Designing an antibody Fv against a FaeA/PapI family regulator

The target is a FaeA/PapI family transcriptional regulator from Enterobacterales.

Target sequence (residues named without a prefix): MEGCNKGKQDNYSVIIDVIKYKFYCGEQWVSTRQIADAANMTIYQARQYLMSLSDAGVVIRAGGGKGGKVRWSLNY

Starting Fv (heavy chain H: and light chain L:, each numbered sequentially): VH: EVKLEESGGGLVQPGGSMKLSCVASGFTYDSYYMNWVRQSPEKGLEWVAEIIPAFESYVTYYAESVKGRFTISSDKSKRSVYLQMNNLRAEDTGIYFCSLRRRKNEYWGQGTLVTVSS VL: QAVVTQESALTTSPGETVTLTCRSSTGAVTGENVANWVQEKPDHLFTGLIGGGFSRIPGVPARFSGSLIGDKAALTITGAQTDDEAIYFCALWVKYQIVFGGGTKLTVL

A model of the two together, with the target as the first chain:
């Protein structure tokens, strides 16, 4: 628990922590809904932060075509 | 070709402080994950700390054995990562490597030796 | 406290296929990015072999491959060479920690 808490965090950091936690649970690819729920924000908020992180090359975006859900992962 | 070069190691007494540096070069991207890993004969390889860019800030993670004593930081303009080590113990002795991860790739530096001894 | 366990030593011969394994004390190894593999040669020369998604790192020979076998991560060397004599570490991501195994000393005779 203490290793997961870095004090006061901005929303970008919260999203990275959520994705990393899901990665620990064996889920390398995580949906926008999953991130929003775990980070306690709306899907719209989560999408905006994730798009910014993706544009910066911090996270990877995949999926989202033909009825598919957009998924996100760390850029390991 | 990605290159990582550590520096700043040496001999230090228990309770002392030391700062390690790692300079990265050979690439054009601005976003990458950096780690410190140490090796000792007694414990083998031990992950120490990680720093991940969070847009205009960073998120950091530490091994339990160093939490509260070590601080990882970055200077993006110098493509450098640092490890500030305080209240050093004999158990912190080892060769310290930086590693860079991005797009399923992983690169290692040559290491810098830290010896904590009276 | 997560512990990552590897075989301490394995011996193989040139041309043979050998598989090294990596097990987590916390449960089954899952996900593409939970197992990274690195090679150590004399004087602490570390080279990444397998990165995220079981991807072979650029420049690494095709004989190296990463996979999941059951609940363990695995590194397979297909057609081992004498140059492959080294220590091989796996690293698993557990609870925001990166945990290394103890390393497998591979001898090629």
């Amino acid at each position: 628990m203490e290793g997961c808490n870095k004090g006061k965090q901005d929303n970008y950091s919260v999203i990275i922590d959520v994705i990393k936690y899901k990665f620990y649970c064996g889920e390398q690819w995580v949906s926008t809904r999953q991130i929003a729920d775990a980070a306690n924000m709306t899907i719209y908020q989560a999408r905006q932060y994730l798009m910014s992180l993706s544009d910066a090359g911090v996270v990877i975006r995949a999926g989202g075509g033909k009825g598919g859900k957009v998924r996100w992962s760390l850029n390991y | 070709e990605v290159k990582l070069e550590e520096s700043g190691g040496g001999l230090v007494q228990p309770g002392g402080s030391m700062k390690l540096s790692c300079v990265a070069s050979g690439f054009t991207y601005d976003s990458y994950y950096m780690n410190w890993v140490r090796q000792s004969p007694e414990k083998g390889l031990e992950w120490v700390a990680e720093i991940i860019p969070a847009f205009e800030s960073y998120v950091t993670y530490y091994a339990e054995s160093v939490k509260g004593r070590f601080t990882i930081s970055s200077d993006k303009s110098k493509r450098s990562v640092y490890l500030q080590m305080n209240n050093l113990r004999a158990e912190d002795t080892g060769i310290y490597f930086c590693s860079l991860r991005r797009r399923k790739n992983e690169y290692w530096g040559q290491g810098t030796l830290v010896t904590v001894s009276s | 406290q997560a512990v990552v366990t590897q075989e301490s030593a394995l011996t193989t011969s040139p041309g043979e296929t050998v598989t090294l394994t990596c097990r987590s004390s916390t449960g089954a190894v899952t996900g593409e990015n939970v197992a990274n593999w690195v090679q150590e040669k004399p004087d602490h020369l570390f080279t990444g072999l397998i990165g995220g998604g079981f991807s072979r790192i650029p420049g690494v020979p095709a004989r190296f491959s990463g996979s999941l076998i059951g609940d363990k991560a695995a590194l397979t060397i297909t057609g081992a060479q004498t140059d492959d004599e080294a220590i091989y570490f796996c690293a698993l991501w557990v609870k925001y920690q990166i945990v290394f195994g103890g390393g497998t000393k591979l001898t090629v005779l």

However plausible they seem, all structures and binding effects here are computed, not measured.

1. Would arginine in place of L:Lys95 help or hurt the interaction? Result: Neither, really, as predicted. In CDR-L3, lysine only grazes the target's Tyr24, while arginine rests against it. The charge is unchanged and the closer contact brings no evident gain, so the starting Fv remains the working design.

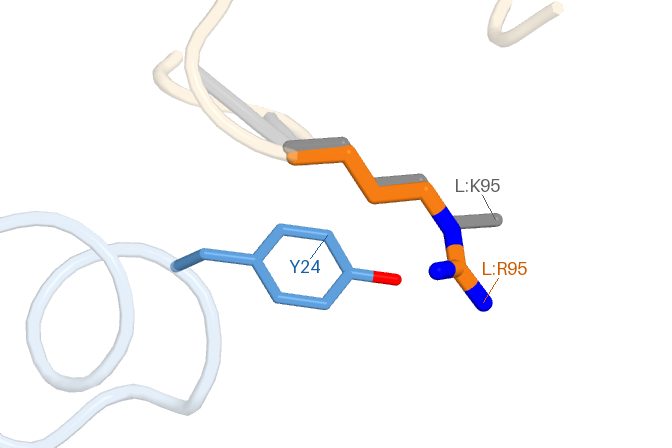
Arginine (orange) in place of L:Lys95 (gray), with the target's Tyr24 (blue). Only one of the repeated predictions is pictured each time, with dashes for its possible hydrogen bonds; a bond that most other predictions lack is treated as absent in the text.

2. With phenylalanine in place of L:Val34, does the binder become less sticky? Result: Yes, it is predicted to be far less sticky. This CDR-L1 valine just brushes Phe23. With phenylalanine, the complex cannot be modelled reliably, perhaps because the ring needs too much room. Valine stays.

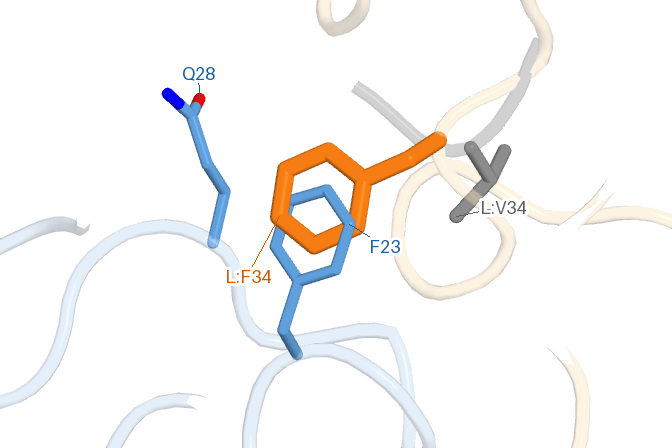
Phenylalanine in place of L:Val34, overlaid on the earlier pose with target Phe23 and Gln28.

3. How do tyrosine in place of L:Trp93 and isoleucine in place of L:Tyr96 alter the interaction? Result: The predicted interaction is greatly diminished. In CDR-L3, L:Trp93 lies against Phe23 and Tyr76, while L:Tyr96 meets Lys20 and Tyr21 and hydrogen-bonds to the Asp17 backbone. The variant has no dependable binding arrangement and is dropped. Lost aromatic surface is a plausible cause, but either swap could be responsible.

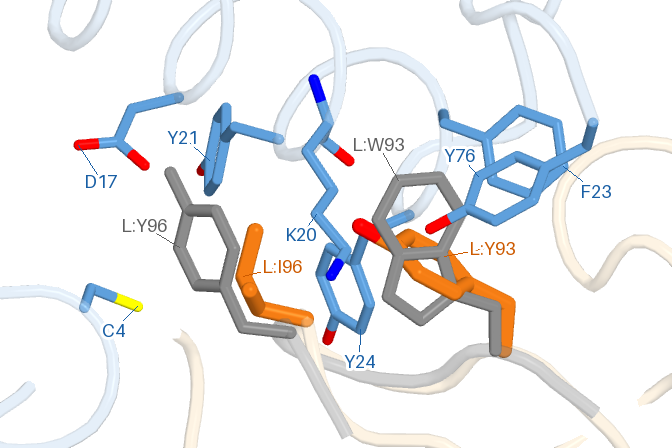
Tyrosine in place of L:Trp93 and isoleucine in place of L:Tyr96, overlaid on the earlier pose with target Asp17, Lys20, Tyr21, Phe23 and Tyr76.

4. Is binding preserved with glycine in place of H:Arg102 and aspartate in place of L:Asn33? Result: No, predicted binding is sharply reduced. The CDR-H3 arginine has no lasting target contact and the CDR-L1 asparagine only skims Gln28, so the old contacts explain little, and the new ones are uncertain. Altered charge or loop flexibility may matter. Neither swap is kept.

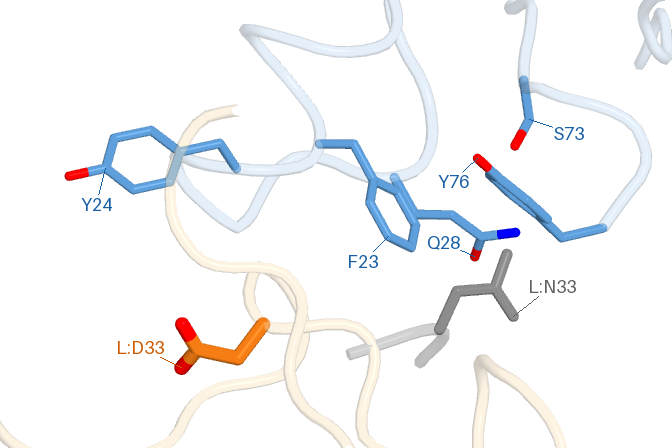
Aspartate in place of L:Asn33, overlaid on the earlier pose with target Phe23, Tyr24 and Gln28.

5. Is the variant with glycine in place of H:Ser57 and proline in place of L:Asn33 the better binder? Result: No, it is predicted to be far worse. Glycine removes the CDR-H2 hydroxyl where serine hydrogen-bonds to Asp10, and proline may distort CDR-L1 near Gln28. Their effects cannot be separated, no trustworthy pose emerges, and both are discarded.

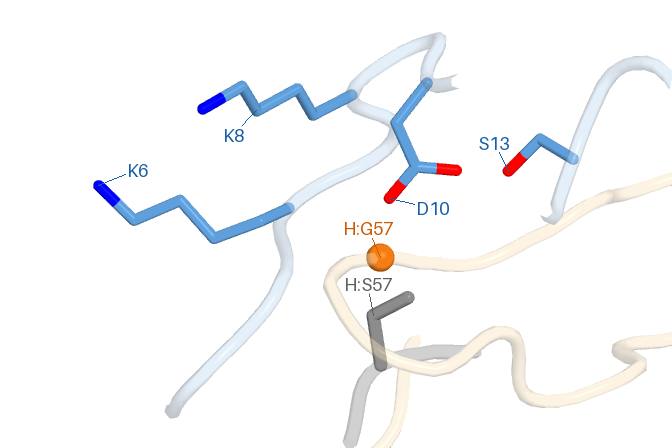
Glycine in place of H:Ser57, with target Lys6, Lys8, Asp10 and Ser13.

6. In which direction does histidine in place of L:Gly52 push binding? Result: Upward, in the prediction. Lacking a side chain, this CDR-L2 glycine hardly reaches Tyr76, the target's last residue. Histidine settles against that tyrosine, and its ring probably supplies useful contact surface. The swap joins the working design.

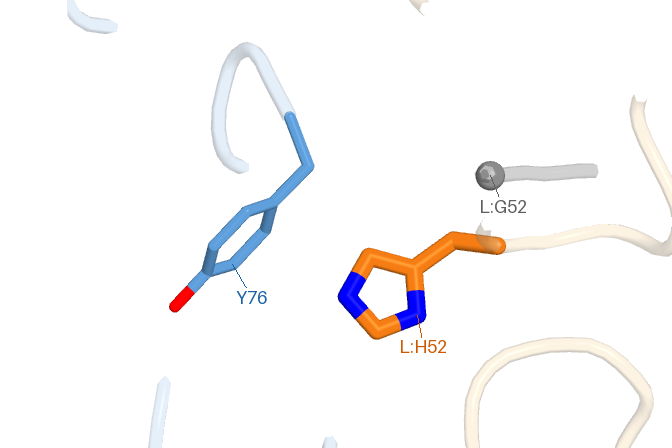
Histidine in place of L:Gly52, with target Tyr76.

7. Would aspartate in place of H:Glu50 help or hurt? Result: It is predicted to hurt badly. This CDR-H2 glutamate forms a salt bridge with Lys20, and both touches and hydrogen-bonds to Tyr76. Aspartate keeps the charge but is one carbon shorter, probably too short to serve both partners. The variant cannot be placed with confidence, and glutamate stays.

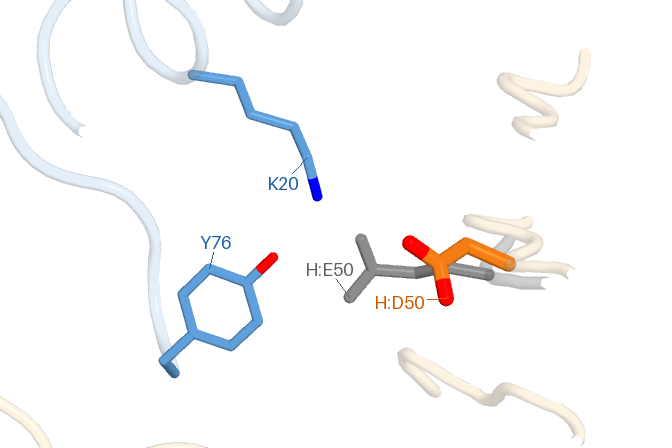
Aspartate in place of H:Glu50, overlaid on the earlier pose with target Lys20 and Tyr76.

8. With L:His52 present, does phenylalanine in place of L:Val34 make the binder less sticky? Result: Yes, far less sticky, as computed. Where valine only brushes Phe23, the ring presses on Phe23, Gly26 and Gln28, and L:Glu32 now meets Gly26. However, L:Asn33 leaves Gln28 and L:Tyr96 loses its bond to the Asp17 backbone. The bulk seems to disturb the surrounding fit, and the swap is rejected.

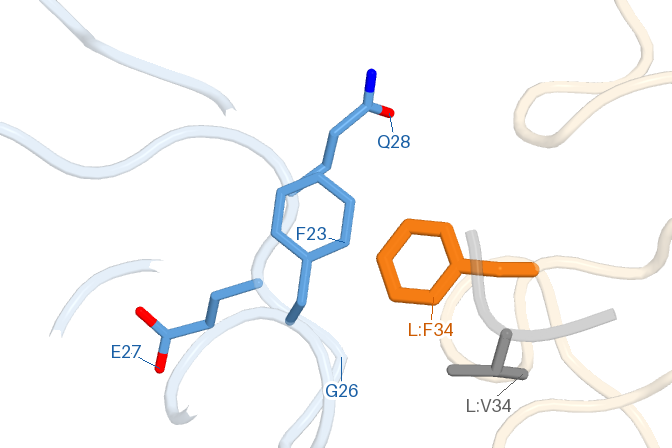
Phenylalanine in place of L:Val34, with target Phe23, Gly26, Glu27 and Gln28.

9. How does asparagine in place of H:Ser57 alter the interaction? Result: The modelled interaction is diminished. Both residues hydrogen-bond to Asp10, so the contacts do not explain the difference. The smaller serine may simply fit more easily, and it is retained.

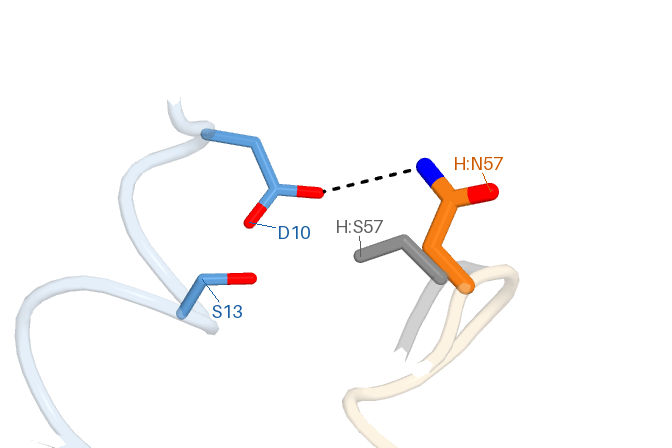
Asparagine in place of H:Ser57, with target Asp10 and Ser13.

10. Is binding preserved with serine in place of H:Tyr58 and phenylalanine in place of L:Val34? Result: No, it is expected to fall steeply. The CDR-H2 tyrosine has only a glancing contact with Ser13, as the valine does with Phe23, and the variant's pose is unresolved. Phenylalanine alone is costly in step 8, so this says little about the serine. Both swaps are dropped.

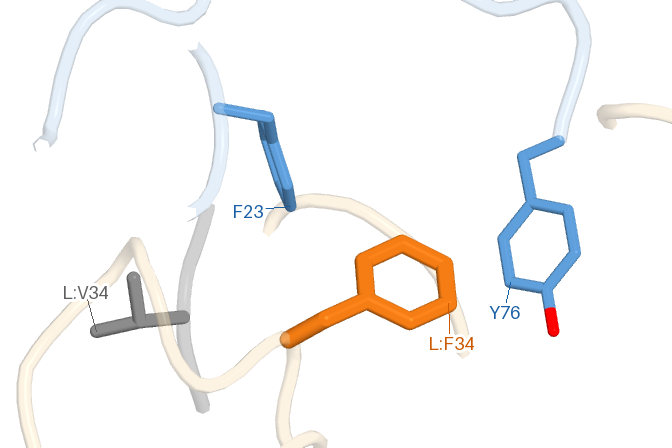
Phenylalanine in place of L:Val34, with target Phe23 and Tyr76.

11. Do phenylalanine in place of L:Val34 and arginine in place of L:Lys95 make a better binder? Result: No, the pair is predicted to be far worse. The original residues lightly touch Phe23 and Tyr24, respectively, and the variant yields no convincing complex. Since arginine is neutral in step 1, phenylalanine is the likelier cause. The working design is unchanged.

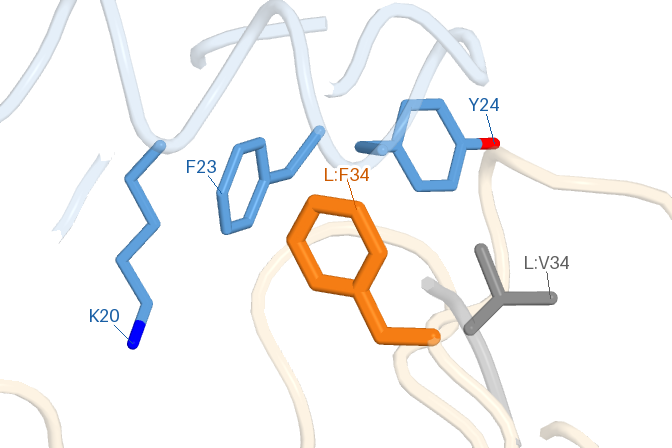
Phenylalanine in place of L:Val34, overlaid on the earlier pose with target Lys20, Phe23 and Tyr24.

12. In which direction do phenylalanine in place of H:Tyr33 and serine in place of L:Glu32 push binding? Result: Strongly upward, as modelled. In CDR-H1, losing the hydroxyl removes hydrogen bonds to the Val58 and Asn75 backbones, but the ring still lies against Leu74, Asn75 and Tyr76, and now against Val58 too. In CDR-L1, glutamate has no stable contact, whereas serine nestles against Phe23, Gly26, Glu27 and Gln28, hydrogen-bonding to the backbones of the first three. A small, uncharged residue may let CDR-L1 approach a target loop that carries the acidic Glu27. Elsewhere, L:Thr30 reaches Gly26, L:Asn33 trades its Gln28 contact for a bond to the Tyr24 backbone, L:His52 moves from Tyr76 to Gln28, and L:Tyr96 loses its bond to Asp17. Neither swap can be credited alone, and both enter the working design.

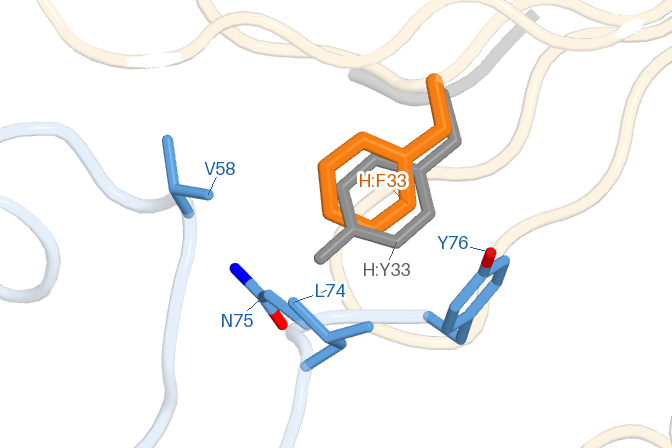
Phenylalanine in place of H:Tyr33, with target Val58, Leu74, Asn75 and Tyr76.

13. Would tryptophan in place of L:Ile98 help or hurt? Result: It hurts predicted binding severely. This CDR-L3 isoleucine has no persistent target contact. Tryptophan reaches Tyr76, but the binder shifts, suggesting crowding. Hydrogen bonds form to Ser13 and Gln28, while those from H:Ser31 to Ala56 and from H:Lys104 to Tyr76 disappear, as does the contact of L:Thr30 with Gly26. Isoleucine stays.

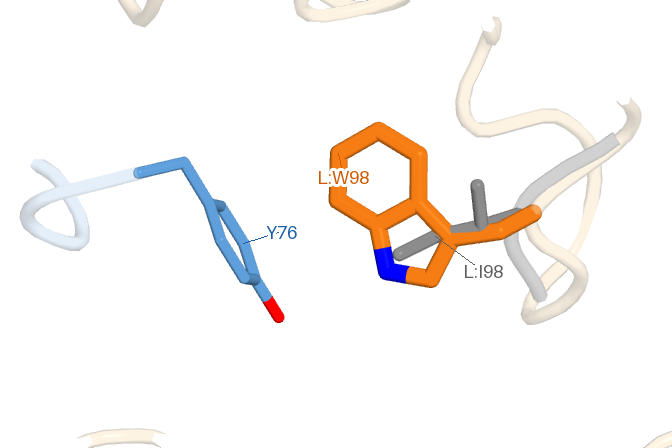
Tryptophan in place of L:Ile98, with target Tyr76 and the old binder overlaid on the new pose.

14. With methionine in place of H:Phe55, does the binder become less sticky? Result: No, it is predicted to be about equally sticky. The CDR-H2 phenylalanine leans on Tyr12. Methionine keeps that contact and also reaches the target's Ser52, Leu53 and Ala56. Its wider reach may only offset the loss of a rigid ring, and the swap is not carried forward.

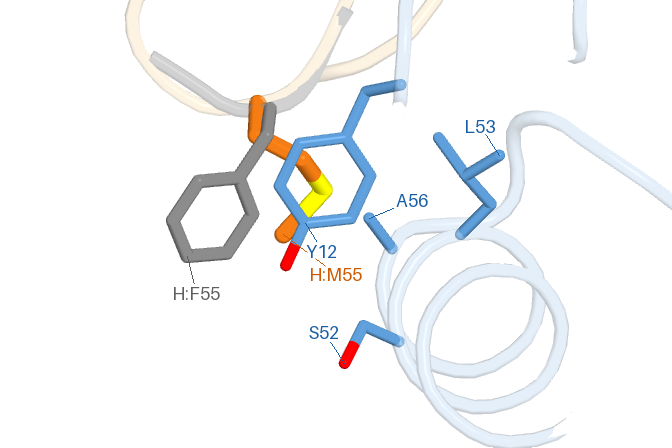
Methionine in place of H:Phe55, with target Tyr12, Ser52, Leu53 and Ala56.

15. With H:Phe33 and L:Ser32 present, how does phenylalanine in place of L:Val34 alter the interaction? Result: The computed interaction is greatly diminished. Valine now has no regular contact with the target. Phenylalanine meets Phe23 and Gln28, but the binder moves: L:His52 regains Tyr76 while H:Arg101 loses it, L:Thr30 leaves Gly26, and L:Ser32 loses its bond to the Phe23 backbone. The ring appears to spoil the close fit of CDR-L1, so valine is kept.

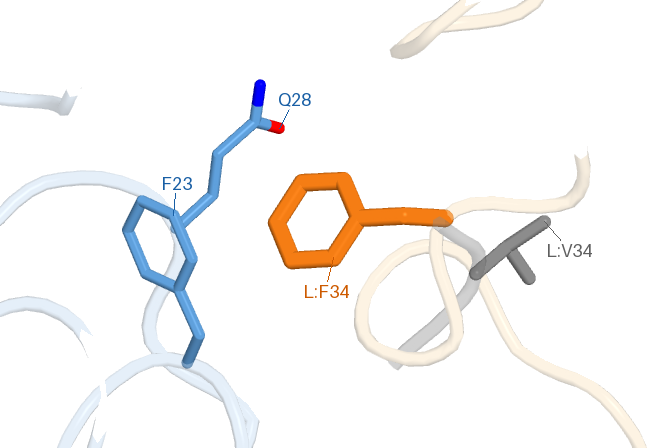
Phenylalanine in place of L:Val34, with target Phe23 and Gln28.

16. Is binding preserved with tyrosine in place of H:Ser57? Result: No, predicted binding is reduced. Tyrosine exchanges the hydrogen bond to Asp10 for one to Asn5, and rests on Asn5 and Gln9. Other heavy-chain residues gain contacts with the target's Gln9, Ile16 and Gly57, but Tyr76 loses its packing with H:Glu50 and its backbone bond with H:Lys104. The gains apparently do not cover the losses, and serine stays.

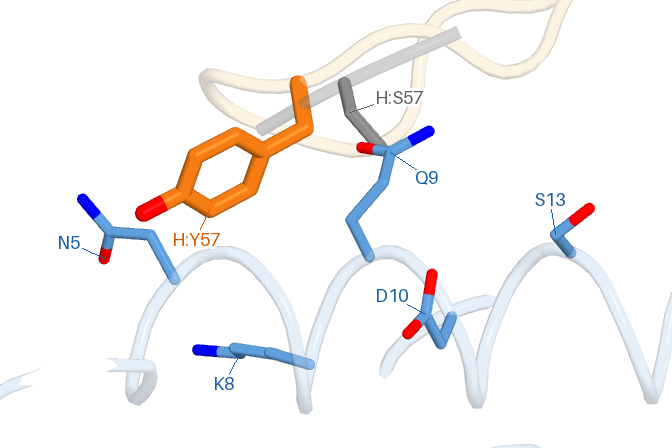
Tyrosine in place of H:Ser57, with target Asn5, Gln9 and Asp10.

The best design overall comes from step 12 and is predicted to bind far better than the starting Fv. It carries histidine in place of L:Gly52, phenylalanine in place of H:Tyr33 and serine in place of L:Glu32.

Final sequence: VH: EVKLEESGGGLVQPGGSMKLSCVASGFTYDSYFMNWVRQSPEKGLEWVAEIIPAFESYVTYYAESVKGRFTISSDKSKRSVYLQMNNLRAEDTGIYFCSLRRRKNEYWGQGTLVTVSS VL: QAVVTQESALTTSPGETVTLTCRSSTGAVTGSNVANWVQEKPDHLFTGLIGHGFSRIPGVPARFSGSLIGDKAALTITGAQTDDEAIYFCALWVKYQIVFGGGTKLTVL

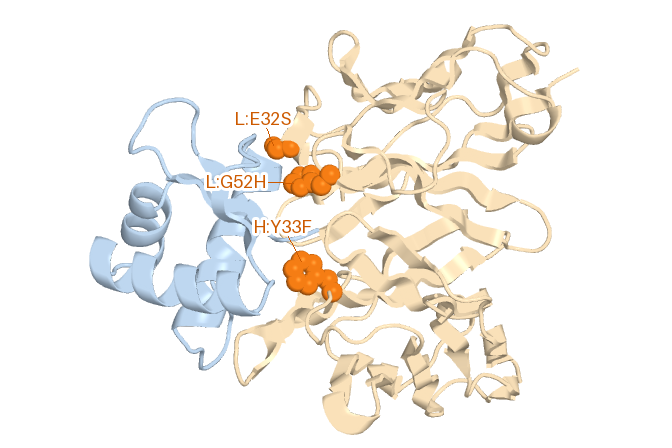
The final complex, with the target pale blue, the binder pale orange and the side chains that differ from the start as orange spheres.

What does this target want from a binder? In the confidently modelled final interface, Tyr76 is surrounded by H:Phe33, H:Glu50, H:Arg101 and L:Trp93, with a backbone bond to H:Lys104. The predictions favor the full length of glutamate at H:50, linking Tyr76 and Lys20. They also favor keeping the aromatic pair L:Trp93 and L:Tyr96, tested only together, along the helix bearing Asp17, Lys20 and Phe23. Against Tyr12, either hydrophobic residue tried at H:55 serves, while beside Asp10, serine at H:57 fares better than asparagine or tyrosine.

Along the target's stretch from Phe23 to Gln28, the predictions favor histidine over glycine at L:52, and a close-fitting CDR-L1 that hydrogen-bonds to the backbone. That fit comes with a small, neutral serine at L:32, introduced together with phenylalanine at H:33. They argue against phenylalanine at L:34 and tryptophan at L:98, bulky rings that gain contacts of their own while established ones are lost.